# Mutating a minibinder against a Rhizobium LprI-like protein

The target was the lysozyme inhibitor LprI-like N-terminal domain-containing protein from Rhizobium.

Target sequence: MRVSLCLLASGIATFIAFGANAEDLDCNNPVTQADMTACERARQETADKALNAQYKITRAALATLDKDLGADGGAEKALVKAQRAWMDFRDAECEVTGFQARGGTMEPMLVAGCIAGLTDQRTKQLKELAETMGN

Starting binder sequence: PVYDLSEDASDAEIRRRVAEFLRTPDGRALVEKAREYVRQNGGANPFDNEEFWIEVVQELRRFLPNLPPGSPAFIRFLVRFHRQVNRLLQ

Structure prediction before any mutation:
């Protein structure tokens, strides 16, 4: 059996894939630190996808508001600016949270969980914004 | 003893329950295992050791039988436990 490995210079983890013995991840009952970290990263990925979907919906709602406002528009542009600032806040806040386990293998687990939680909260905020600002 | 911790428990409740767990014989035994690990391994972090991690998760599951180990409240409890054990190891 042959495994091909492509090295990427940008800090991406190297994967070795074996066809017969892939480890199953159970996020309902993880036991090892590695599995718990992988589950937090999966939750982060799920939260990111949900935020991106809601962000598109909320942008569309604000674009419609801007049409109604005409020359007084700018709501969608303001949201784009707010979202960029929020991402910077999220990353900085979760860096602080990771310091509880700084230098240990638990640090990435804390960072991933923090990002997932803040991202879920932002999705709720954007949903409420779309409902408030829409028809 | 066991405790049904709500998924939406406040940080103050989690802090109280972590302190309560640390006073149990099982909690004290984990702290002593962490101290021994530090002594035997030149000050190395016990939470980087997968055997110790598994023991912690197993004991926390017994204390919090209503929470799956991957649940947000279980992880919040574990993070607070980690913080308090590190303070006790200082």
């Amino acid at each position: 059996m042959r495994v091909s490995l492509c090295l990427l210079a940008s800090g991406i983890a190297t994967f070795i894939a074996f066809g017969a013995n892939a480890e199953d991840l159970d996020c309902n009952n993880p036991v090892t630190q590695a599995d718990m970290t992988a589950c937090e990263r999966a939750r982060q990925e799920t939260a990111d996808k949900a935020l991106n979907a809601q962000y598109k919906i909320t942008r569309a709602a604000l674009a419609t508001l801007d049409k109604d406002l005409g020359a007084d528009g700018g709501a969608e542009k303001a949201l784009v600016k707010a979202q960029r600032a929020w991402m910077d806040f999220r990353d900085a806040e979760c860096e602080v949270t990771g310091f509880q386990a700084r230098g240990g293998t638990m640090e990435p687990m804390l960072v991933a969980g923090c990002i997932a939680g803040l991202t879920d909260q932002r999705t709720k905020q954007l949903k409420e914004l779309a409902e408030t600002m829409g028809n | 003893p066991v405790y049904d911790l709500s998924e939406d428990a406040s940080d103050a409740e989690i802090r109280r329950r972590v302190a309560e767990f640390l006073r149990t014989p099982d909690g004290r035994a984990l702290v002593e295992k962490a101290r021994e690990y530090v002594r035997q391994n030149g000050g190395a972090n016990p939470f980087d050791n997968e055997e110790f991690w598994i023991e912690v998760v197993q004991e926390l599951r017994r204390f919090l039988p209503n929470l799956p180990p991957g649940s947000p409240a279980f992880i919040r409890f574990l993070v607070r436990f980690h913080r308090q054990v590190n303070r006790l190891l200082q």

All structures and binding changes described here were computed, and none was checked by experiment.

## 1. Glu50Tyr/Arg61Gln

In helix 3 of the starting binder, the first template, Glu50 lay against target Thr32 and hydrogen-bonded to the Gln33 backbone, while Arg61 bonded to target Asn29. The mutant gave a predicted loss. Tyr50 kept only the packing and Gln61 hardly reached Asn29, so the two missing hydrogen bonds probably outweighed a new contact between binder Pro68 and target Asn28.

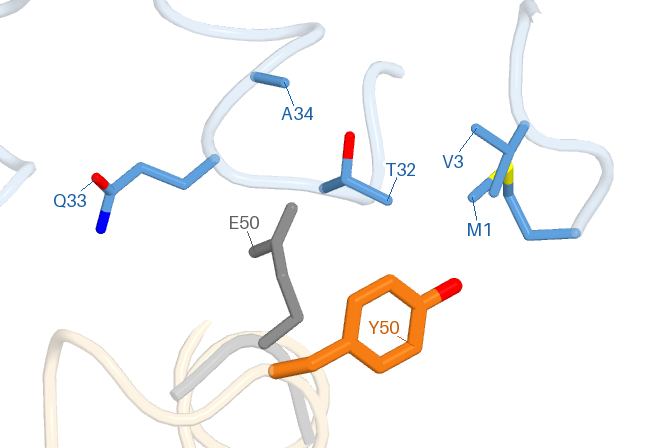
Glu50Tyr near target Thr32, Gln33 and Ala34, with the old side chain gray, the new one orange and target residues blue. Here and below, any dashes link polar atoms that lie close in one sampled model; only those that persist from model to model count as bonds in the text.

## 2. Ile75Thr/Leu78Phe/Val79Arg

These three helix 4 residues rested on target Glu40, Met36 and Leu110, respectively. The predicted effect was strongly negative, and the complex could not be modelled reliably. A charge facing Leu110 or a rigid ring beside Met36 may have disrupted the nonpolar packing.

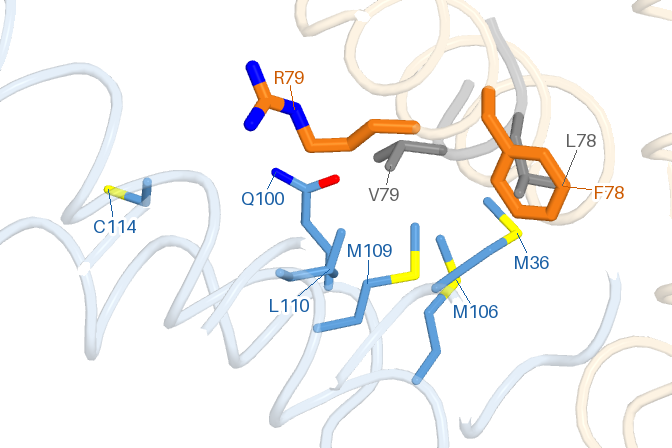
Val79Arg and Leu78Phe among target Met36, Met106, Met109 and Leu110.

## 3. Phe47Met/Ile75Thr/Leu78Lys

The backbone of binder loop residue Phe47 bonded to target Gln33, while Ile75 and Leu78 met target Glu40 and Met36. A predicted loss followed. Lys78 bonded to Gln33 and lay along Met36 and Met106, but Thr75 only grazed the target. Met47 formed a backbone bond with target Thr105, and binder Asp48 lost its hold on that residue. The new polar contacts apparently did not repay those given up.

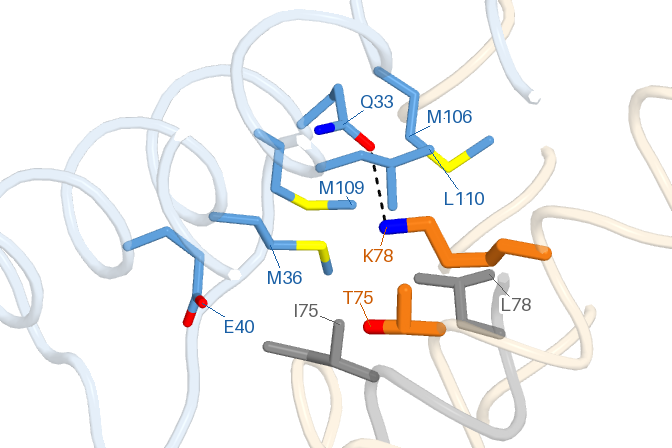
Leu78Lys and Ile75Thr near target Gln33, Met36, Glu40 and Met106.

## 4. Pro68Gln/His82Asn

Binder Pro68, in a loop, brushed target Asn28, and His82 in helix 4 sat against target Ala101 and Met106. This pair produced a predicted gain and became the template. Neither new side chain made much contact, but binder Ile54, Val57 and Val79 picked up packing on target Thr32, Met36 and Gln100, respectively. The helices may have settled more closely, though neither mutation could be credited alone.

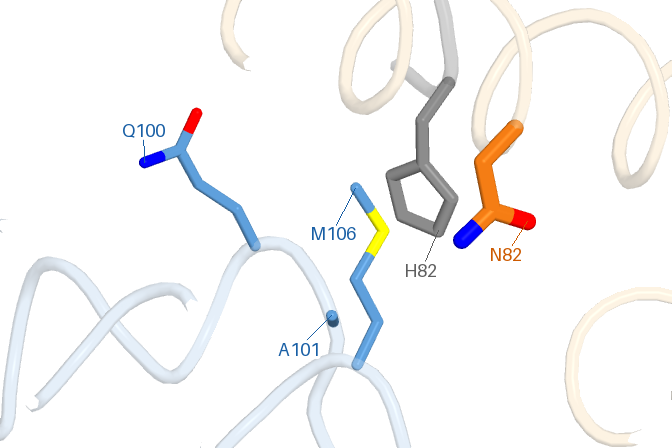
His82Asn beside target Gln100, Ala101 and Met106.

## 5. Arg39Glu/Trp53His/Gln84Glu

Binder Arg39 and Gln84 had no lasting target contacts. Trp53 in helix 3 bonded to the target Val31 backbone and covered Thr32, Gln33, Met36, Met106 and Met109. The predicted effect was negative. His53 kept that bond and added one to the Gln33 backbone, but no longer reached Met106 or Met109. The smaller, more polar ring probably underfilled this methionine patch, although the added negative charges could also have mattered.

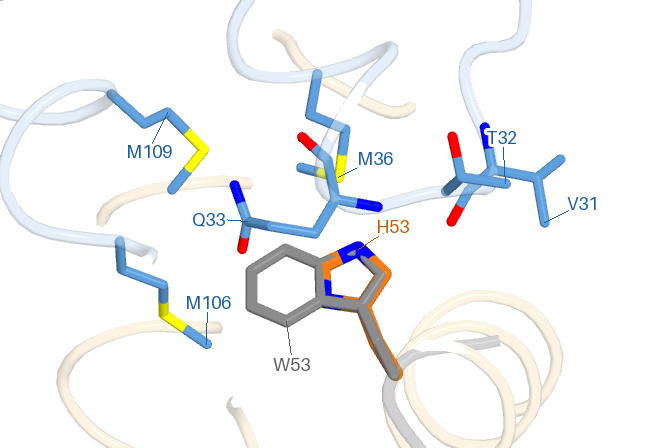
Trp53His with target Val31, Gln33, Met36, Met106 and Met109.

## 6. Phe47Ser/Asp48Tyr/Ile75Asp

Binder Phe47 made its backbone bond to target Gln33, Asp48 bonded to both the backbone and side chain of target Thr105, and Ile75 leaned on target Glu40 and Met109. The outcome was a large predicted loss, with no dependable binding arrangement. Tyrosine was unlikely to reproduce the compact aspartate's bonds, and Asp75 would have brought a negative charge near Glu40.

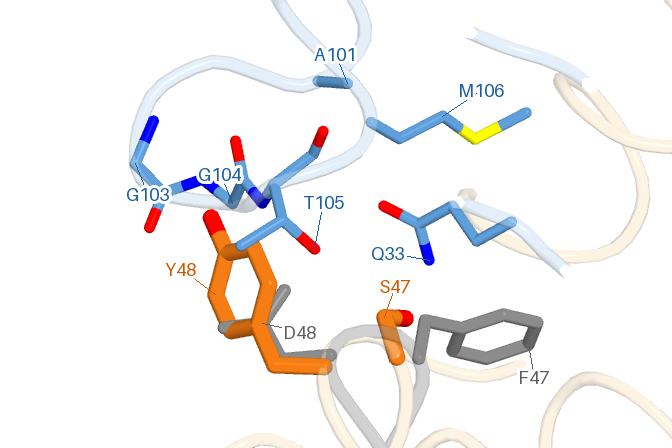
Asp48Tyr and Phe47Ser, laid onto the template's pose, near target Gln33, Gly104 and Thr105.

## 7. Val57Ala/Gly70Pro

Val57 in helix 3 touched target Met36, while binder loop residue Gly70 skimmed target Pro30, Met36 and Glu40. The predicted effect was sharply negative, leaving the binder's placement uncertain. Alanine would have covered less of Met36, and proline may have prevented a loop shape available to glycine.

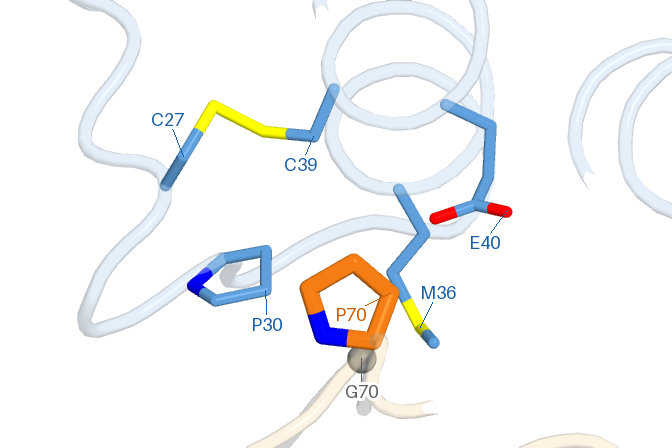
Gly70Pro near target Pro30, Met36 and Glu40.

## 8. Trp53Leu/Pro69Leu

Binder Trp53 spanned target Val31 to Gln33 and the methionine patch, whereas loop residue Pro69 lightly touched target Asn28 to Pro30. A large predicted loss resulted, and no trustworthy complex emerged. Leucine, though hydrophobic, lacked the breadth and ring NH of tryptophan, a plausible cause alongside a loosened loop at position 69.

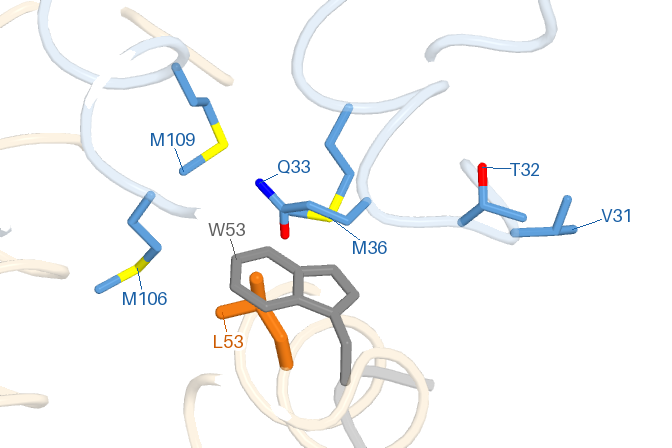
Trp53Leu facing target Val31, Met36, Met106 and Met109.

## 9. Glu50Tyr/Arg83Lys

In this template, Glu50 lay on target Thr32 and Gln33 and bonded to the backbones of Gln33 and Ala34. Arg83 in helix 4 scarcely met target Gln100. The mutant showed a large predicted loss and could not be placed with confidence. Since the lysine swap was conservative, suspicion fell on Tyr50, as in mutant 1: a carboxylate is well suited to the exposed backbone NH groups at the start of a helix.

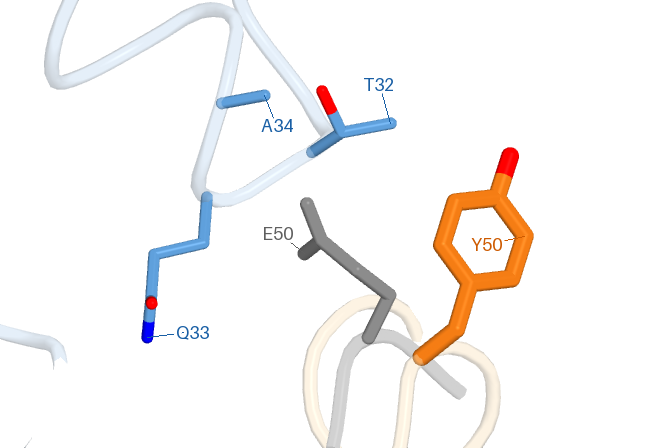
Glu50Tyr beside target Thr32, Gln33 and Ala34.

## 10. Ile54Trp/Arg61Asn

In helix 3, Ile54 contacted target Val31 and Thr32, and Arg61 bonded to target Asn29. Their predicted effect was strongly negative. Trp54 kept only Val31, Asn61 fell out of contact, and binder Trp53 lost its bond to the Val31 backbone. The bulky ring may have displaced its neighbour, while asparagine seemed too short to reach Asn29.

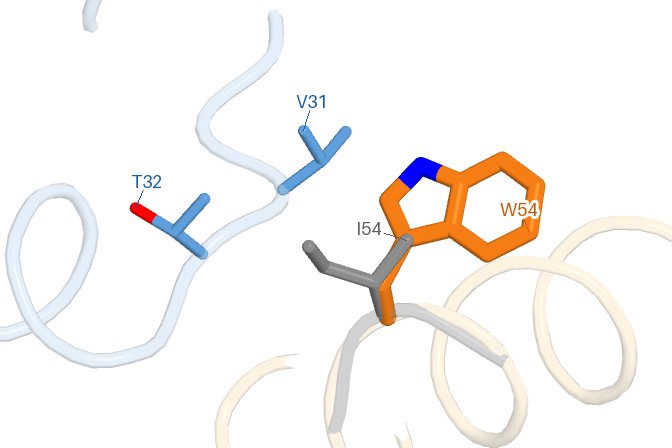
Ile54Trp against target Val31 and Thr32.

## 11. Asp48Glu/Gly70Arg

Binder Asp48 held target Thr105 through hydrogen bonds, and Gly70 sat at the edge of target Pro30, Met36 and Glu40. The pair brought a large predicted loss. Arg70 formed a salt bridge with target Glu40 and bonded to the Cys27 backbone, but approached the like-charged Arg43. Glu48 still touched Thr105 without bonding, and binder Trp53 lost Val31 and Met109. An attractive salt bridge apparently could not offset the weakened central contacts.

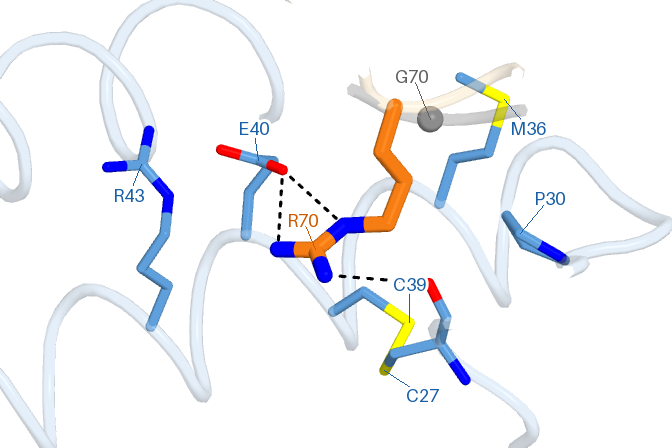
Gly70Arg among target Cys27, Pro30, Glu40 and Arg43.

## 12. Asn45Leu/Phe74Val

Binder loop residue Asn45 just reached target Gly104, and Phe74 in helix 4 made marginal contact with target Met36. The predicted effect was heavily negative, with no reliable model of the complex. Such light contacts did not explain the result; either residue may have supported the binder's own shape.

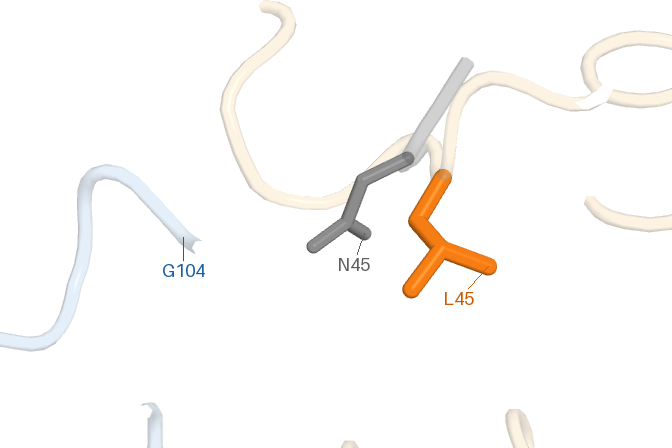
Asn45Leu, laid onto the template's pose, next to target Gly104.

## 13. Asp48His/Gln68His/Val79Ser

Binder Asp48 bonded to target Thr105, Gln68 brushed target Asn28, and Val79 nestled against target Gln100, Met106 and Leu110. This mutant registered a large predicted loss. His68 packed against Asn28, but His48 made no hydrogen bonds to Thr105, Ser79 lost Gln100, and binder Glu50 lost its bonds to the target backbone. Both polar anchors had weakened, and serine probably suited the nonpolar Met106 and Leu110 poorly.

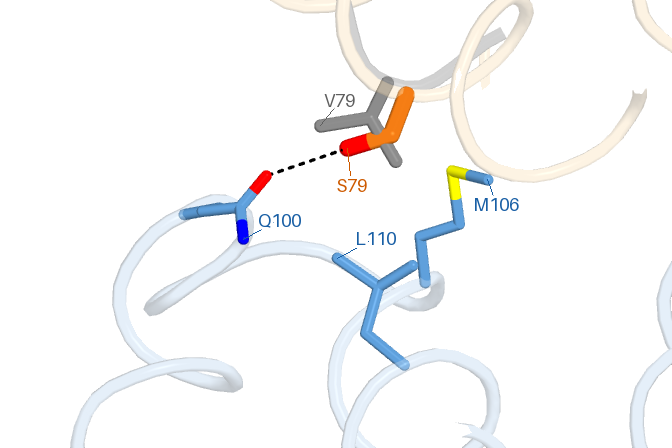
Val79Ser near target Gln100, Met106 and Leu110.

## 14. Trp53Phe/Ile75Gln

Binder Trp53 bridged target Val31 and the methionines, while Ile75 lay on target Glu40 and Met109. The predicted effect was markedly negative. Phe53 could not bond to Val31, and Gln75 traded its packing for a hydrogen bond to Glu40. Neither retained Met109, and binder Phe47 and Glu50 lost their bonds to Gln33. An aromatic ring alone seemed insufficient at position 53, though Gln75 may have shared responsibility.

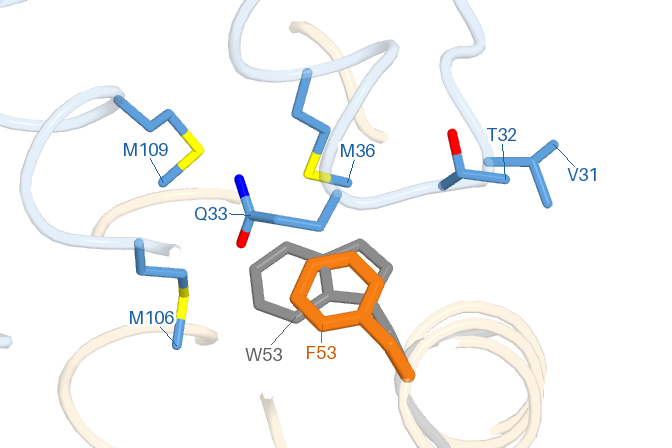
Trp53Phe with target Val31, Gln33, Met36, Met106 and Met109.

## 15. Asp11Pro/Arg61Lys/Asn82Arg

Asp11 in helix 1 had no persistent target contact, Arg61 bonded to target Asn29, and Asn82 grazed target Met106. The combination yielded a predicted gain and became the new template. Lys61 preserved the Asn29 bond, while Arg82 bonded to the target Gln100 backbone and lay on Ala101. Binder Leu78 gained Met106, although Trp53 lost its Val31 bond. Arginine's reach offered a likely explanation, but its contribution was not isolated.

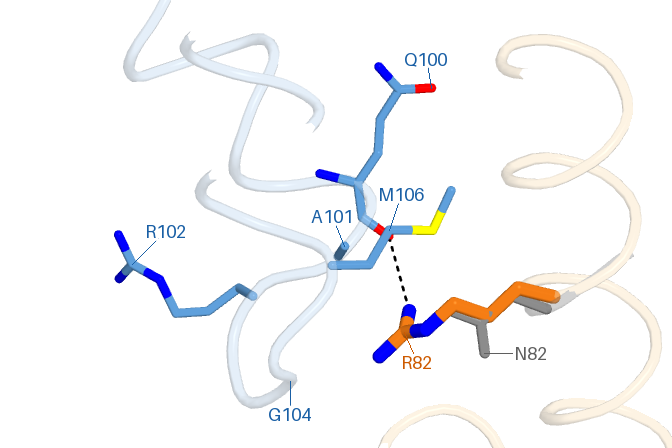
Asn82Arg near target Gln100, Ala101 and Met106.

## 16. Gln40Ala/Leu78Met

Binder Gln40 in helix 2 made no regular contact with the target, and Leu78 rested on target Met106. The predicted effect was positive, so both mutations entered the template. Met78 kept that packing, and binder Trp53 recovered its bond to the target Val31 backbone. Flexible methionine may have fitted the patch better, or alanine may have steadied helix 2.

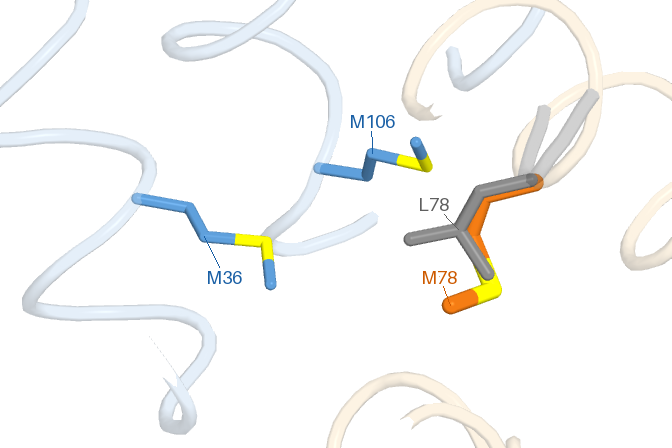
Leu78Met beside target Met36 and Met106.

## 17. Asp48Pro/Ile54Met

Binder Asp48 was hydrogen-bonded to target Thr105, and Ile54 touched target Val31 and Thr32. A large predicted loss followed. Pro48 kept only packing, Met54 lost Val31, and binder Trp53 again lost its backbone partner there. Like glutamate and histidine before it, proline did not reproduce the Thr105 bonds, suggesting that aspartate's exact geometry mattered.

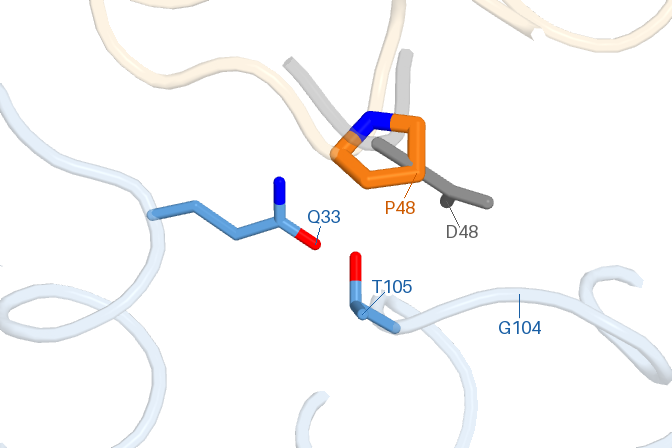
Asp48Pro near target Gln33, Gly104 and Thr105.

## 18. Lys61Leu/Met78Glu

Binder Lys61 by now only brushed target Asn29, while Met78 lay against target Met106. The predicted effect was strongly negative, and the binder found no convincing position. Burying a carboxylate among methionines was the likelier cost, though leucine also removed a polar group near Asn29.

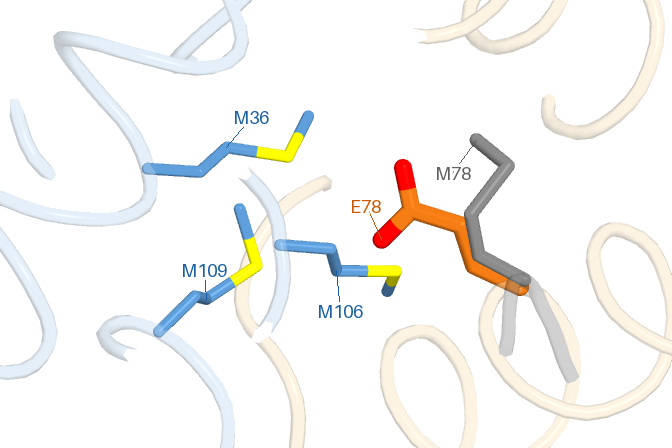
Met78Glu, laid onto the template's pose, facing target Met36, Met106 and Met109.

## The best design

Mutant 16 was the best overall, with a large predicted gain over the start and a confidently modelled interface. It carried Asp11Pro/Gln40Ala/Arg61Lys/Pro68Gln/Leu78Met/His82Arg.

Final binder sequence: PVYDLSEDASPAEIRRRVAEFLRTPDGRALVEKAREYVRANGGANPFDNEEFWIEVVQELKRFLPNLQPGSPAFIRFMVRFRRQVNRLLQ

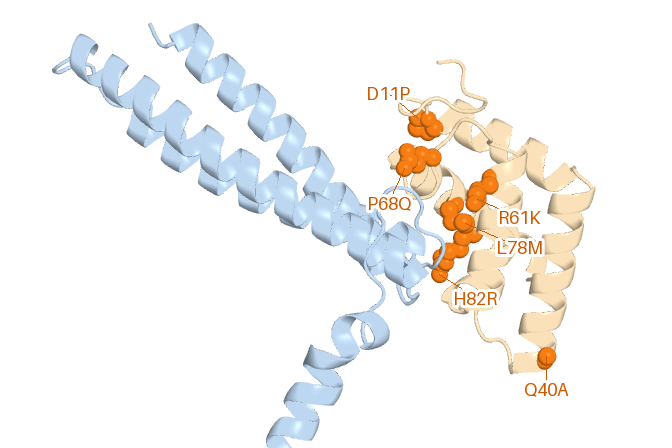
The final complex, with the target pale blue, the binder pale orange and side chains that differ from the start shown as orange spheres.

## What the predictions favored for this target

The predictions favored a nonpolar centre over target Met36, Met106, Met109 and Leu110. Binder Trp53 supplied a broad ring and a bond to the Val31 backbone, surrounded by hydrophobic Val57, Phe74, Ile75, Met78 and Val79, with Ile54 covering target Val31 and Thr32.

Two acidic binder residues flanked this centre: Asp48 bonded to target Thr105, and Glu50 to the Gln33 and Ala34 backbone. The binder Phe47 backbone also held Gln33. The rim accepted long polar side chains, with binder Gln68 bonding to the target Asn28 backbone, Arg82 lying on Ala101, and arginine or lysine at position 61 near Asn29.

The predictions argued against smaller residues at binder position 53, replacing Asp48, Glu50, Ile54 or Gly70, and polar or charged residues at 75, 78 and 79. New hydrogen bonds or salt bridges did not rescue mutants that weakened the central contacts. Because every mutant combined several mutations, these preferences remained inferences.